# Shaping a nanobody against a Cyclobacteriaceae sorting domain protein

A tryptophan offered its broad indole ring from one strand of the target, a secretion system C-terminal sorting domain-containing protein from Cyclobacteriaceae. Around it lay aliphatic, polar and charged side chains, forming the site for a nanobody (VHH) binder. Every structure and binding verdict here came from computation, and none from experiment.

Target sequence: MVYPNPSISEFNVKTEYKGKMDINFISLDTEYKKLITSISSEEKVNIENIPKGNYWIIITIEGDTVYKTRWVKNE

Starting nanobody: QLQLVESGGGLVQAGGSLRLSCTASGSGMFMGWFRQGPGKEREFVAVLDKSGDRIYYVDSVKGRFTISRDNAKNTLYLQMNSLKSEDTAVYYCAAYSFYKNISNKYWGKGTRVTVSS

Modelled complex:
């Protein structure tokens, strides 16, 4: 449950889970990948330096995958 | 170490069909097809997850290409219909491993598809 999708500057996780999660950005287009750790659903996720393109998003809690989806960075 | 071997490329007339296969030595969390046309950067074509429930295509191939998987044969397929000259490329199979926030991408050697007008 990530939005908006596509996104330019905002990345939000919609969930009832109140704890911390890790967010993996894995480019489908290039070798780029980024891991953002220890994020709650109420915290802003900084995507300014994530290149434009298509991504596989994987969210983990304590290392276990709990959510995965395709996501697009427009700019 | 995950190994991927593509087959099924060849010369085909525009409007024709071709089916690509990718035999894998194991399975990743995601598998997919990429292509690189002459003088172009590699682009994703289609990807599916291990279960096959989540499938995504690049817009230019939607409705024409179908990705699928045969788990018993450990084989990924790409059915390409209504081929166009812009589909000419080397097609690569890819697999993505993921475990405990560590991801790796693996590539096959590629198979050439040429679409003649």
């Amino acid at each position: 449950m990530v939005y908006p999708n596509p996104s330019i500057s905002e990345f939000n996780v919609k969930t009832e889970y109140k704890g911390k999660m890790d967010i993996n950005f894995i480019s489908l287009d290039t070798e780029y990948k980024k891991l953002i750790t220890s994020i709650s659903s109420e915290e802003k996720v900084n995507i300014e330096n994530i290149p434009k393109g298509n991504y596989w998003i994987i969210i983990t809690i304590e290392g276990d995958t709990v959510y995965k989806t395709r996501w697009v960075k427009n700019e | 170490q995950l190994q991927l071997v593509e087959s099924g490329g060849g010369l085909v007339q525009a409007g024709g069909s071709l089916r690509l296969s990718c035999t894998a030595s194991g399975s990743g969390m995601f598998m997919g097809w990429f292509r690189q046309g002459p003088g172009k950067e590699r682009e994703f074509v289609a990807v599916l997850d291990k279960s096959g429930d989540r499938i995504y295509y690049v817009d230019s191939v939607k409705g024409r290409f179908t990705i699928s998987r045969d788990n018993a044969k450990n084989t990924l397929y790409l059915q390409m219909n209504s081929l166009k000259s812009e589909d000419t490329a080397v097609y690569y199979c890819a697999a993505y491993s993921f475990y405990k926030n560590i991801s790796n991408k693996y590539w096959g050697k590629g198979t050439r598809v040429t679409v003649s007008s």

Numbering runs sequentially along each chain rather than by an antibody scheme. Mutated residues always belong to the binder, and the partners they touch to the target. Each design was made from, and compared with, the best so far, called the baseline.

## Design 1: F30W, D49G, K100N

Binder Phe30 and Asp49 rested against target Trp56. Asp49 also formed a salt bridge with target Lys68, while Lys100 touched Gly63 and paired with Asp64. The design was predicted to bind more weakly. No reliable pose emerged, possibly because both charged partners had been removed.

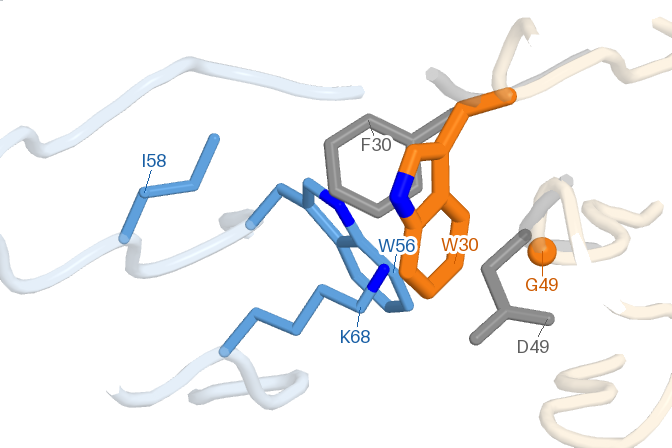
F30W and D49G overlaid on the baseline pose, with old side chains gray, new ones orange, and target Trp56, Ile58 and Lys68 blue. Throughout, dashed lines are the polar contacts of just the one model drawn; some don't hold up in repeat predictions, and the text doesn't count them.

## Design 2: D49R

Asp49, the partner of target Lys68, alone became arginine. The mutation was computed to be unfavorable. The binder could not be placed with confidence, and a positive charge facing the lysine probably turned attraction into repulsion.

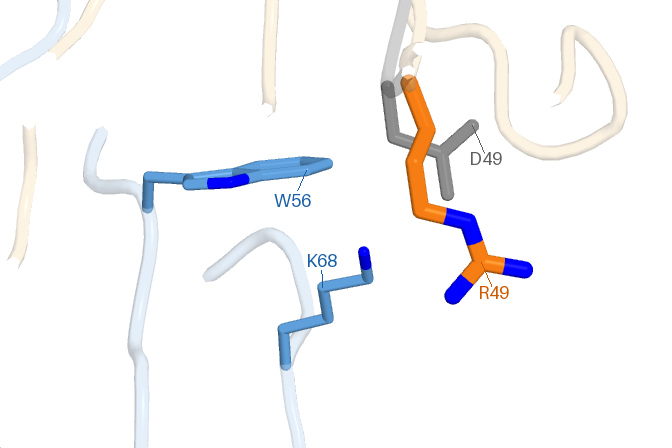
D49R overlaid near target Trp56 and Lys68.

## Design 3: M29Q, S103L

Met29 touched target Ile58, while Ser103 lay against Ile26 and hydrogen-bonded through its backbone to Lys33. The pair was inferior by the score. Its pose was uncertain, though leucine may have crowded a space suited to a small residue.

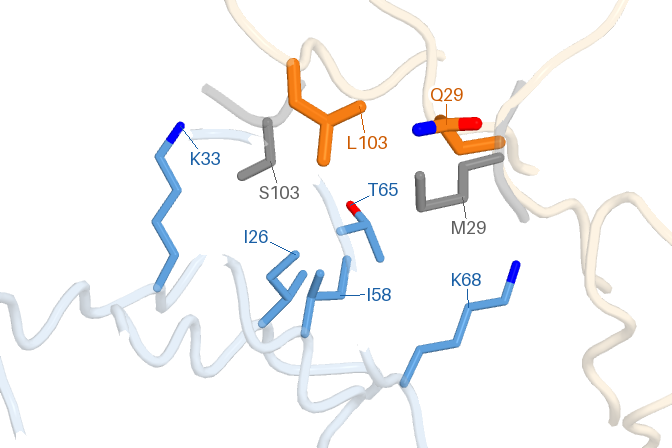
S103L and M29Q overlaid near target Ile26, Lys33 and Ile58.

## Design 4: D49L, K105Q

Asp49 paired with target Lys68, and Lys105 hydrogen-bonded to the backbone of Thr30. Replacing them brought a predicted loss and no dependable pose. Leucine's inability to form a salt bridge may have contributed.

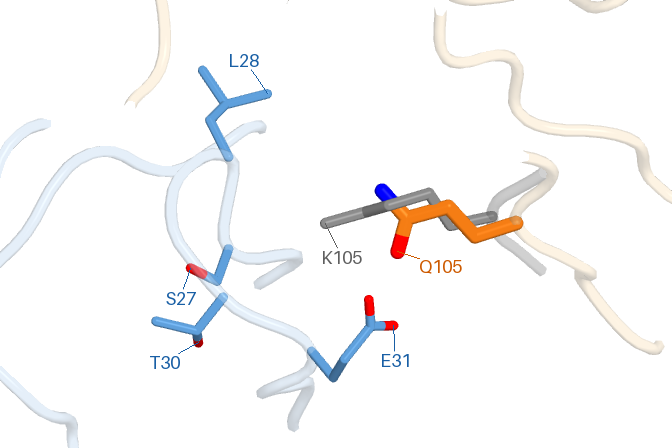
K105Q overlaid near target Leu28, Thr30 and Glu31.

## Design 5: D49N, K105R

The same partners of target Lys68 and Thr30 became asparagine and arginine. Binding was predicted to weaken, and the pose remained unresolved. Asparagine resembles aspartate without its charge, suggesting that shape alone was insufficient, although K105R could have shared the blame.

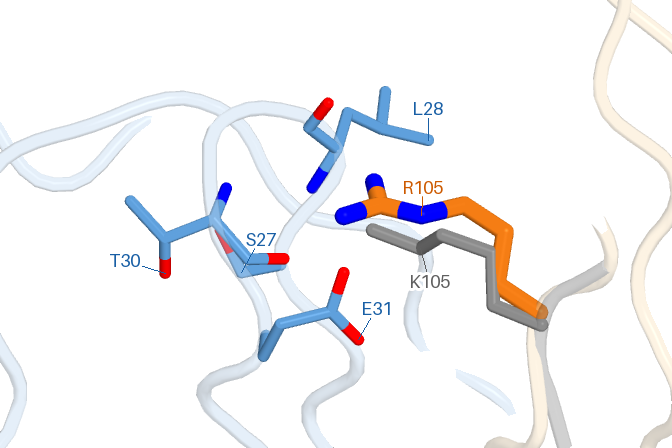
K105R overlaid near target Leu28, Thr30 and Glu31.

## Design 6: G28A, Y96W

Gly28 had no persistent target contact, and Tyr96 leaned on target Ile26. This design was predicted to bind more tightly and became the baseline.

Trp96 lay against target Leu28 and Trp56, while Ala28 still had no steady partner. Binder Val47 reached Trp56, and binder Arg54 and Tyr56 gained hydrogen bonds to the target backbone at Lys68 and Arg70, respectively. Binder Lys105 lost its bond to Thr30. The larger ring plausibly filled the hydrophobic center better, but alanine may also have helped by stiffening its loop.

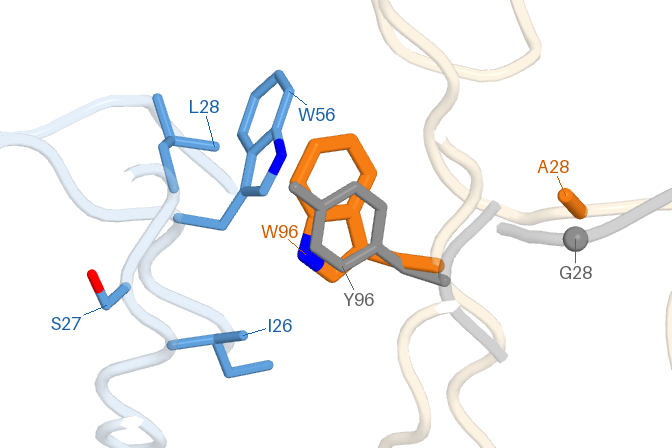
Y96W and G28A with target Ile26, Leu28 and Trp56.

## Design 7: M29W, Y56L, F98W

Met29 grazed target Ile58 and Thr65, binder Tyr56 engaged target Trp56 and Arg70, and Phe98 covered Asn24, Ile26, Ile58 and Thr60. The result was a large predicted loss. No credible pose was found, leaving added bulk and the missing tyrosine ring as possible causes.

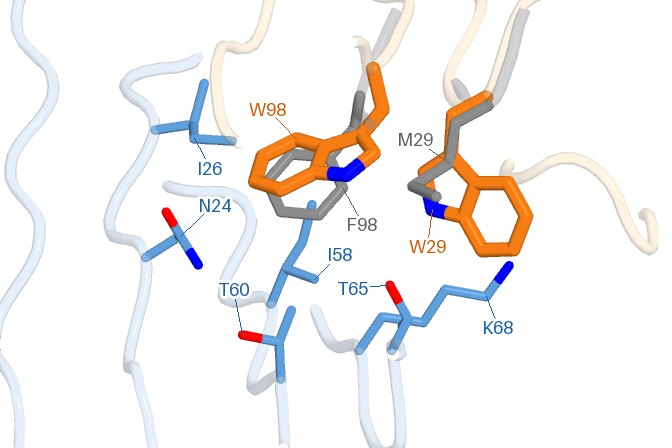
F98W and M29W overlaid near target Asn24, Ile26, Ile58 and Thr60.

## Design 8: F30D, N101V

Phe30 nestled against target Trp56, Ile58 and Lys68, and Asn101 hydrogen-bonded to Asp22, Asn24 and Thr60. The design was far inferior by the score and lacked a trustworthy pose. Both mutations seemed mismatched, putting charge on a hydrophobic patch and hydrocarbon among polar partners.

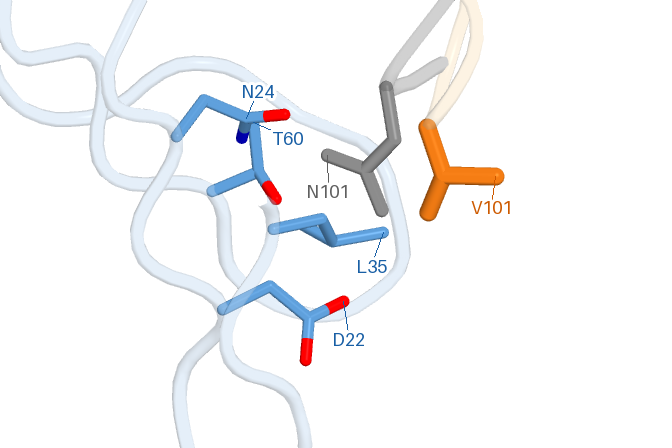
N101V with target Asp22, Asn24, Leu35 and Thr60.

## Design 9: D49Y, R54H, S103A

Asp49 and Arg54 held the side chain and backbone of target Lys68, respectively, while Ser103 met Ile26 and Lys33. The combination was computed to be strongly unfavorable. Its contacts could not be assigned, but removal of the aspartate was again a suspect.

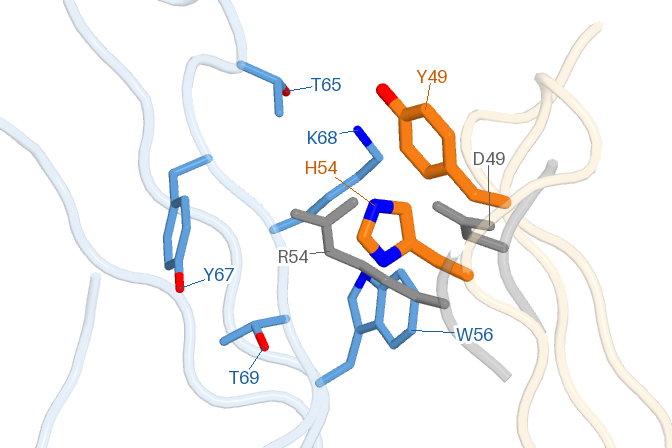
R54H and D49Y with target Trp56, Lys68 and Thr69.

## Design 10: M29T, K100Y

In the baseline, Met29 brushed target Ile58 and Thr65, and Lys100 skimmed Gly63. The design was predicted to bind far more weakly, with no settled pose. Such light contacts did not explain so large an effect.

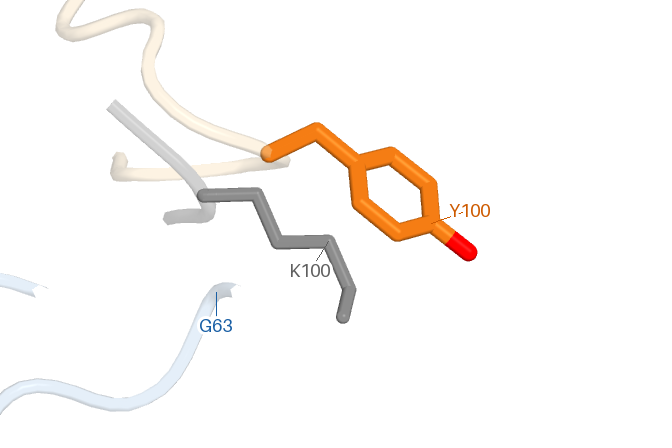
K100Y with target Gly63.

## Design 11: N101Q, S103D, K105N

Asn101 bonded to target Asp22, Asn24 and Thr60, Ser103 met Ile26 and Lys33, and Lys105 bonded to the Leu28 backbone. A large predicted loss followed, and the placement was unreliable. Glutamine may have overreached the polar cluster, or aspartate may have sat poorly against Ile26.

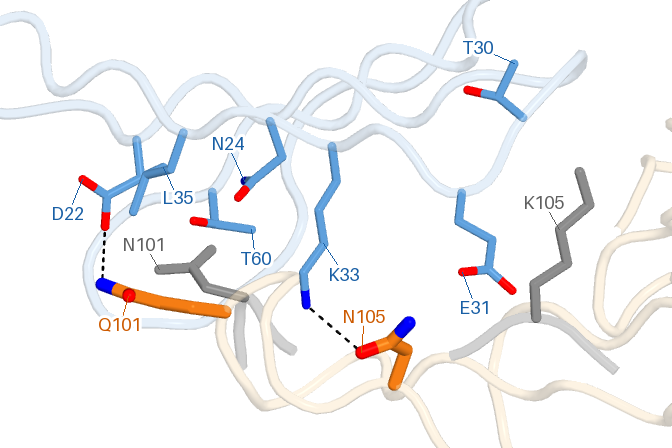
N101Q and K105N with target Asp22, Asn24, Thr30 and Thr60.

## Design 12: F30P, K100Y, N101R

Phe30 contacted target Trp56, Ile58 and Lys68, Lys100 grazed Gly63, and Asn101 bonded to the cluster around Asn24. The design was markedly inferior by the score and yielded no clear pose. Proline could have distorted its loop, and arginine was perhaps too long to replace asparagine.

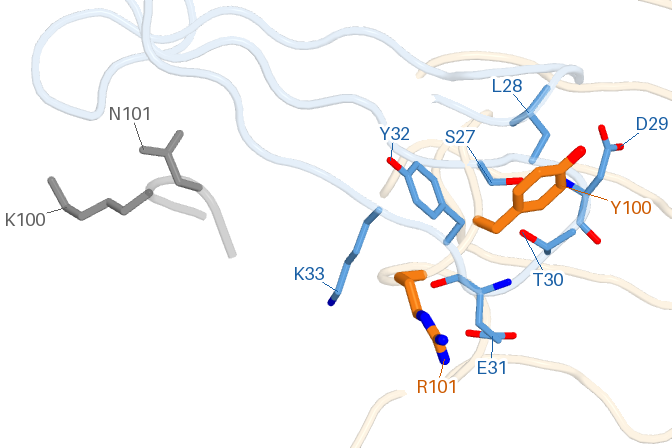
N101R and K100Y overlaid with target residues Ser27 through Lys33.

## Design 13: R54K, F98R

Arg54 bonded to the backbone of target Lys68, and Phe98 covered the patch around Ile26 and Ile58. Much weaker binding was predicted. The geometry was undetermined, but placing a charge against those isoleucines was probably costly.

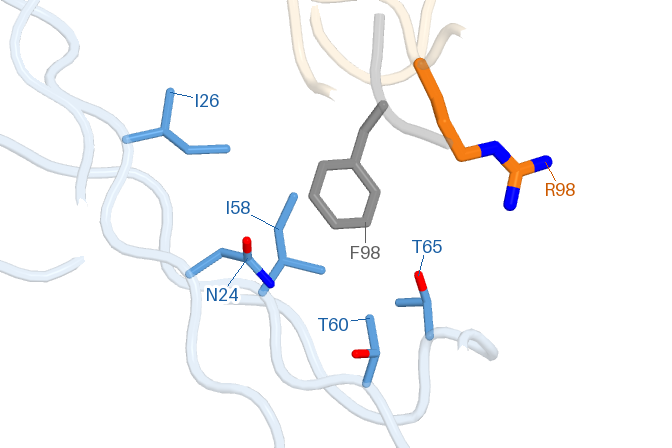
F98R overlaid near target Asn24, Ile26, Ile58 and Thr60.

## Design 14: R54N

Arg54, bonded to the backbone of target Lys68, became asparagine. The mutation was computed to be favorable and joined G28A and Y96W in the baseline. Binder Asn54 kept that bond and added packing against target Trp56, although binder Tyr56 lost its bond to the Arg70 backbone. A compact, neutral amide likely suited the neighborhood of Lys68 and Arg70 better than another positive charge.

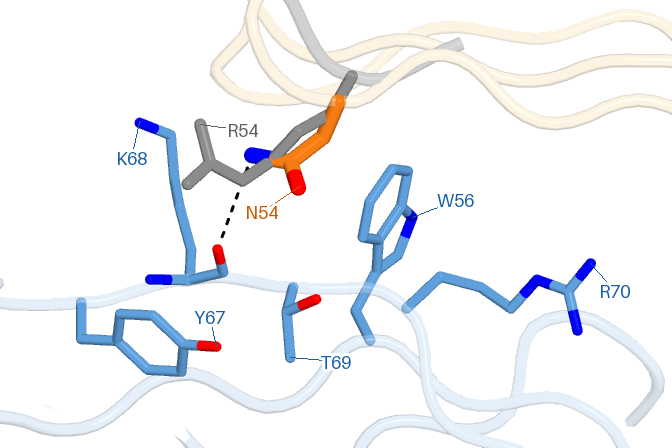
R54N with target Trp56, Lys68 and Arg70.

## Design 15: F30M, K50D, N54Q

Phe30 touched target Trp56, Ile58 and Lys68, Lys50 had no stable partner, and binder Asn54 met Trp56 and the Lys68 backbone. The design was superior by the score, and all three mutations were carried forward.

Met30 retained contact with Trp56 and Ile58, and Asp50 formed a salt bridge with Lys68, which binder Met29 now also touched. Gln54 kept the backbone bond, lay against Trp56, Lys68 and Thr69, and hydrogen-bonded to Thr69. Better charge pairing and the amide's longer reach were plausible reasons, though no mutation was tested alone.

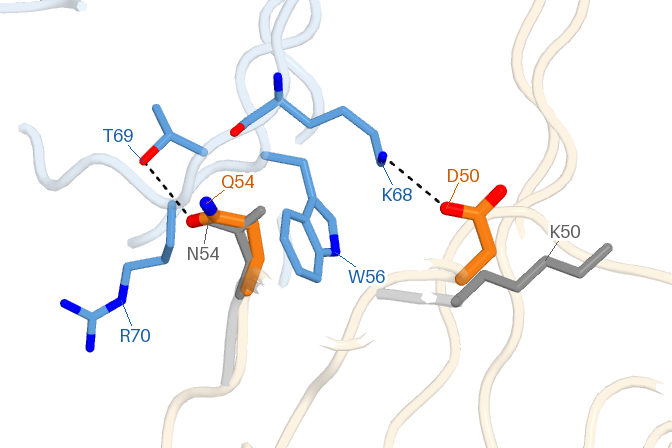
N54Q and K50D with target Trp56, Lys68 and Thr69.

## Design 16: F98L

Phe98 spanned target Asn24, Ile26, Ile58 and Thr60. Substituting leucine gave a predicted loss. Leu98 reached only Asn24 and Ile58, and although binder Met29 gained contact with Ile58, the smaller side chain apparently could not match the ring's coverage.

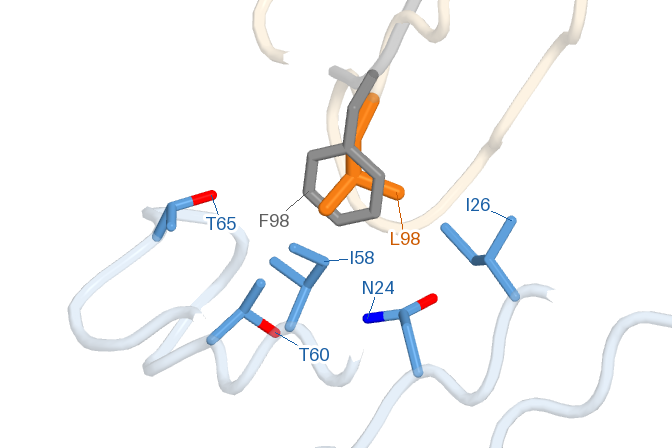
F98L with target Asn24, Ile26, Ile58 and Thr60.

## Design 17: Y56Q, N101T

Binder Tyr56 lay against target Trp56 and Arg70 and bonded to Thr69, while Asn101 bonded to the polar cluster and touched Leu35. The pair was computed to be highly unfavorable.

Gln56 touched and hydrogen-bonded to Arg70 alone, and Thr101 kept only Leu35. Binder Gln54 left Lys68 for the Arg70 backbone, and binder Asp49 gained contact with Trp56. Losing both aromatic packing and the asparagine's hydrogen bonds probably outweighed the new contacts.

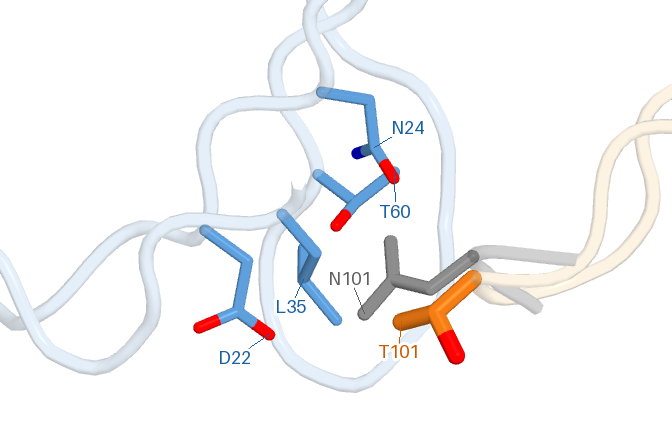
N101T with target Asp22, Asn24, Leu35 and Thr60.

## Design 18: L48F, Y56M, S103T

Leu48 brushed target Trp56, binder Tyr56 engaged Trp56, Thr69 and Arg70, and Ser103 met Ile26 and Lys33. The design was predicted to bind much more weakly.

Phe48 and Thr103 kept their predecessors' contacts, whereas Met56 rested on target Asn54 and Arg70. Binder Gln54 shifted its bond from the Lys68 backbone to that of Arg70, binder Ile55 also bonded to Arg70, and binder Asp49 reached Trp56. Binder Phe34 and Phe98 lost Leu28 and Ile26, respectively, suggesting that the hydrophobic center had loosened.

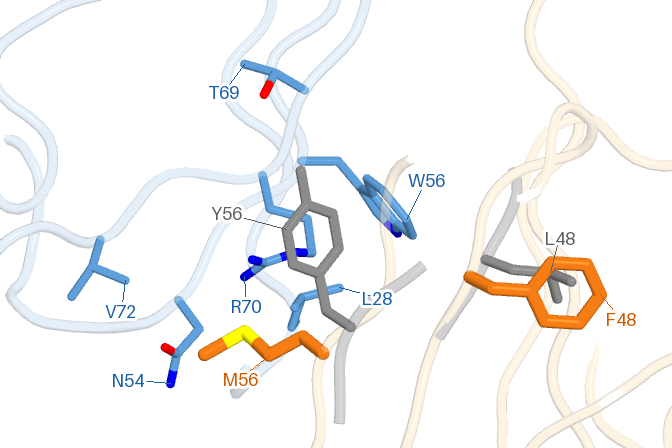
Y56M and L48F with target Asn54, Trp56, Thr69 and Arg70.

## Design 19: Q54Y

Gln54 lay against target Trp56, Lys68 and Thr69, bonding to Thr69 and the Lys68 backbone. Tyrosine was inferior by the score. Its ring still touched Trp56 and Lys68 but made neither hydrogen bond, implying that packing alone could not replace the amide.

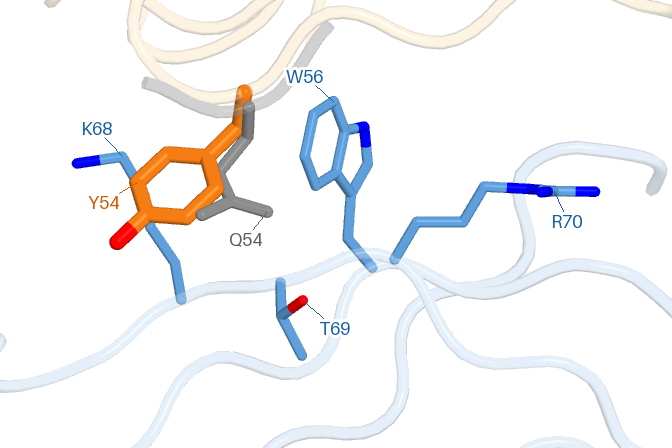
Q54Y with target Trp56, Lys68 and Thr69.

## What the predictions favored

Design 15 was the best overall and far superior to the start by the score. It carried G28A, F30M, K50D, R54Q and Y96W, and its interface was modelled with confidence.

Final nanobody: QLQLVESGGGLVQAGGSLRLSCTASGSAMMMGWFRQGPGKEREFVAVLDDSGDQIYYVDSVKGRFTISRDNAKNTLYLQMNSLKSEDTAVYYCAAWSFYKNISNKYWGKGTRVTVSS

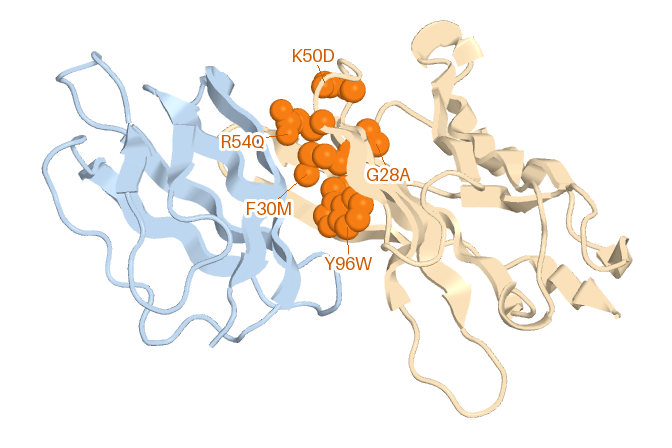
The final complex, with the target pale blue, the binder pale orange and side chains differing from the start as orange spheres.

The predictions favored a hydrophobic cover over target Trp56, Leu28, Ile26 and Ile58. The binder supplied aromatic rings at Tyr56, Trp96 and Phe98, supported by Met30, Phe34, Phe44 and Val47.

Around that center, they favored matched polar partners. Binder Asp49 and Asp50 faced target Lys68, a neutral amide at binder position 54 reached that lysine's backbone, and binder Asn101 bonded to target Asp22, Asn24 and Thr60. At the edges, the binder retained a small Ser103 against Ile26, Lys100 opposite Asp64, and Lys105 beside the backbone of Leu28 and Thr30.

Single mutations argued against arginine at binder position 49, leucine at 98 and tyrosine at 54. Every design that replaced Met29, Tyr56, Lys100, Asn101, Ser103 or Lys105 also brought a predicted loss, but always alongside other mutations, so the case for preserving each was less certain.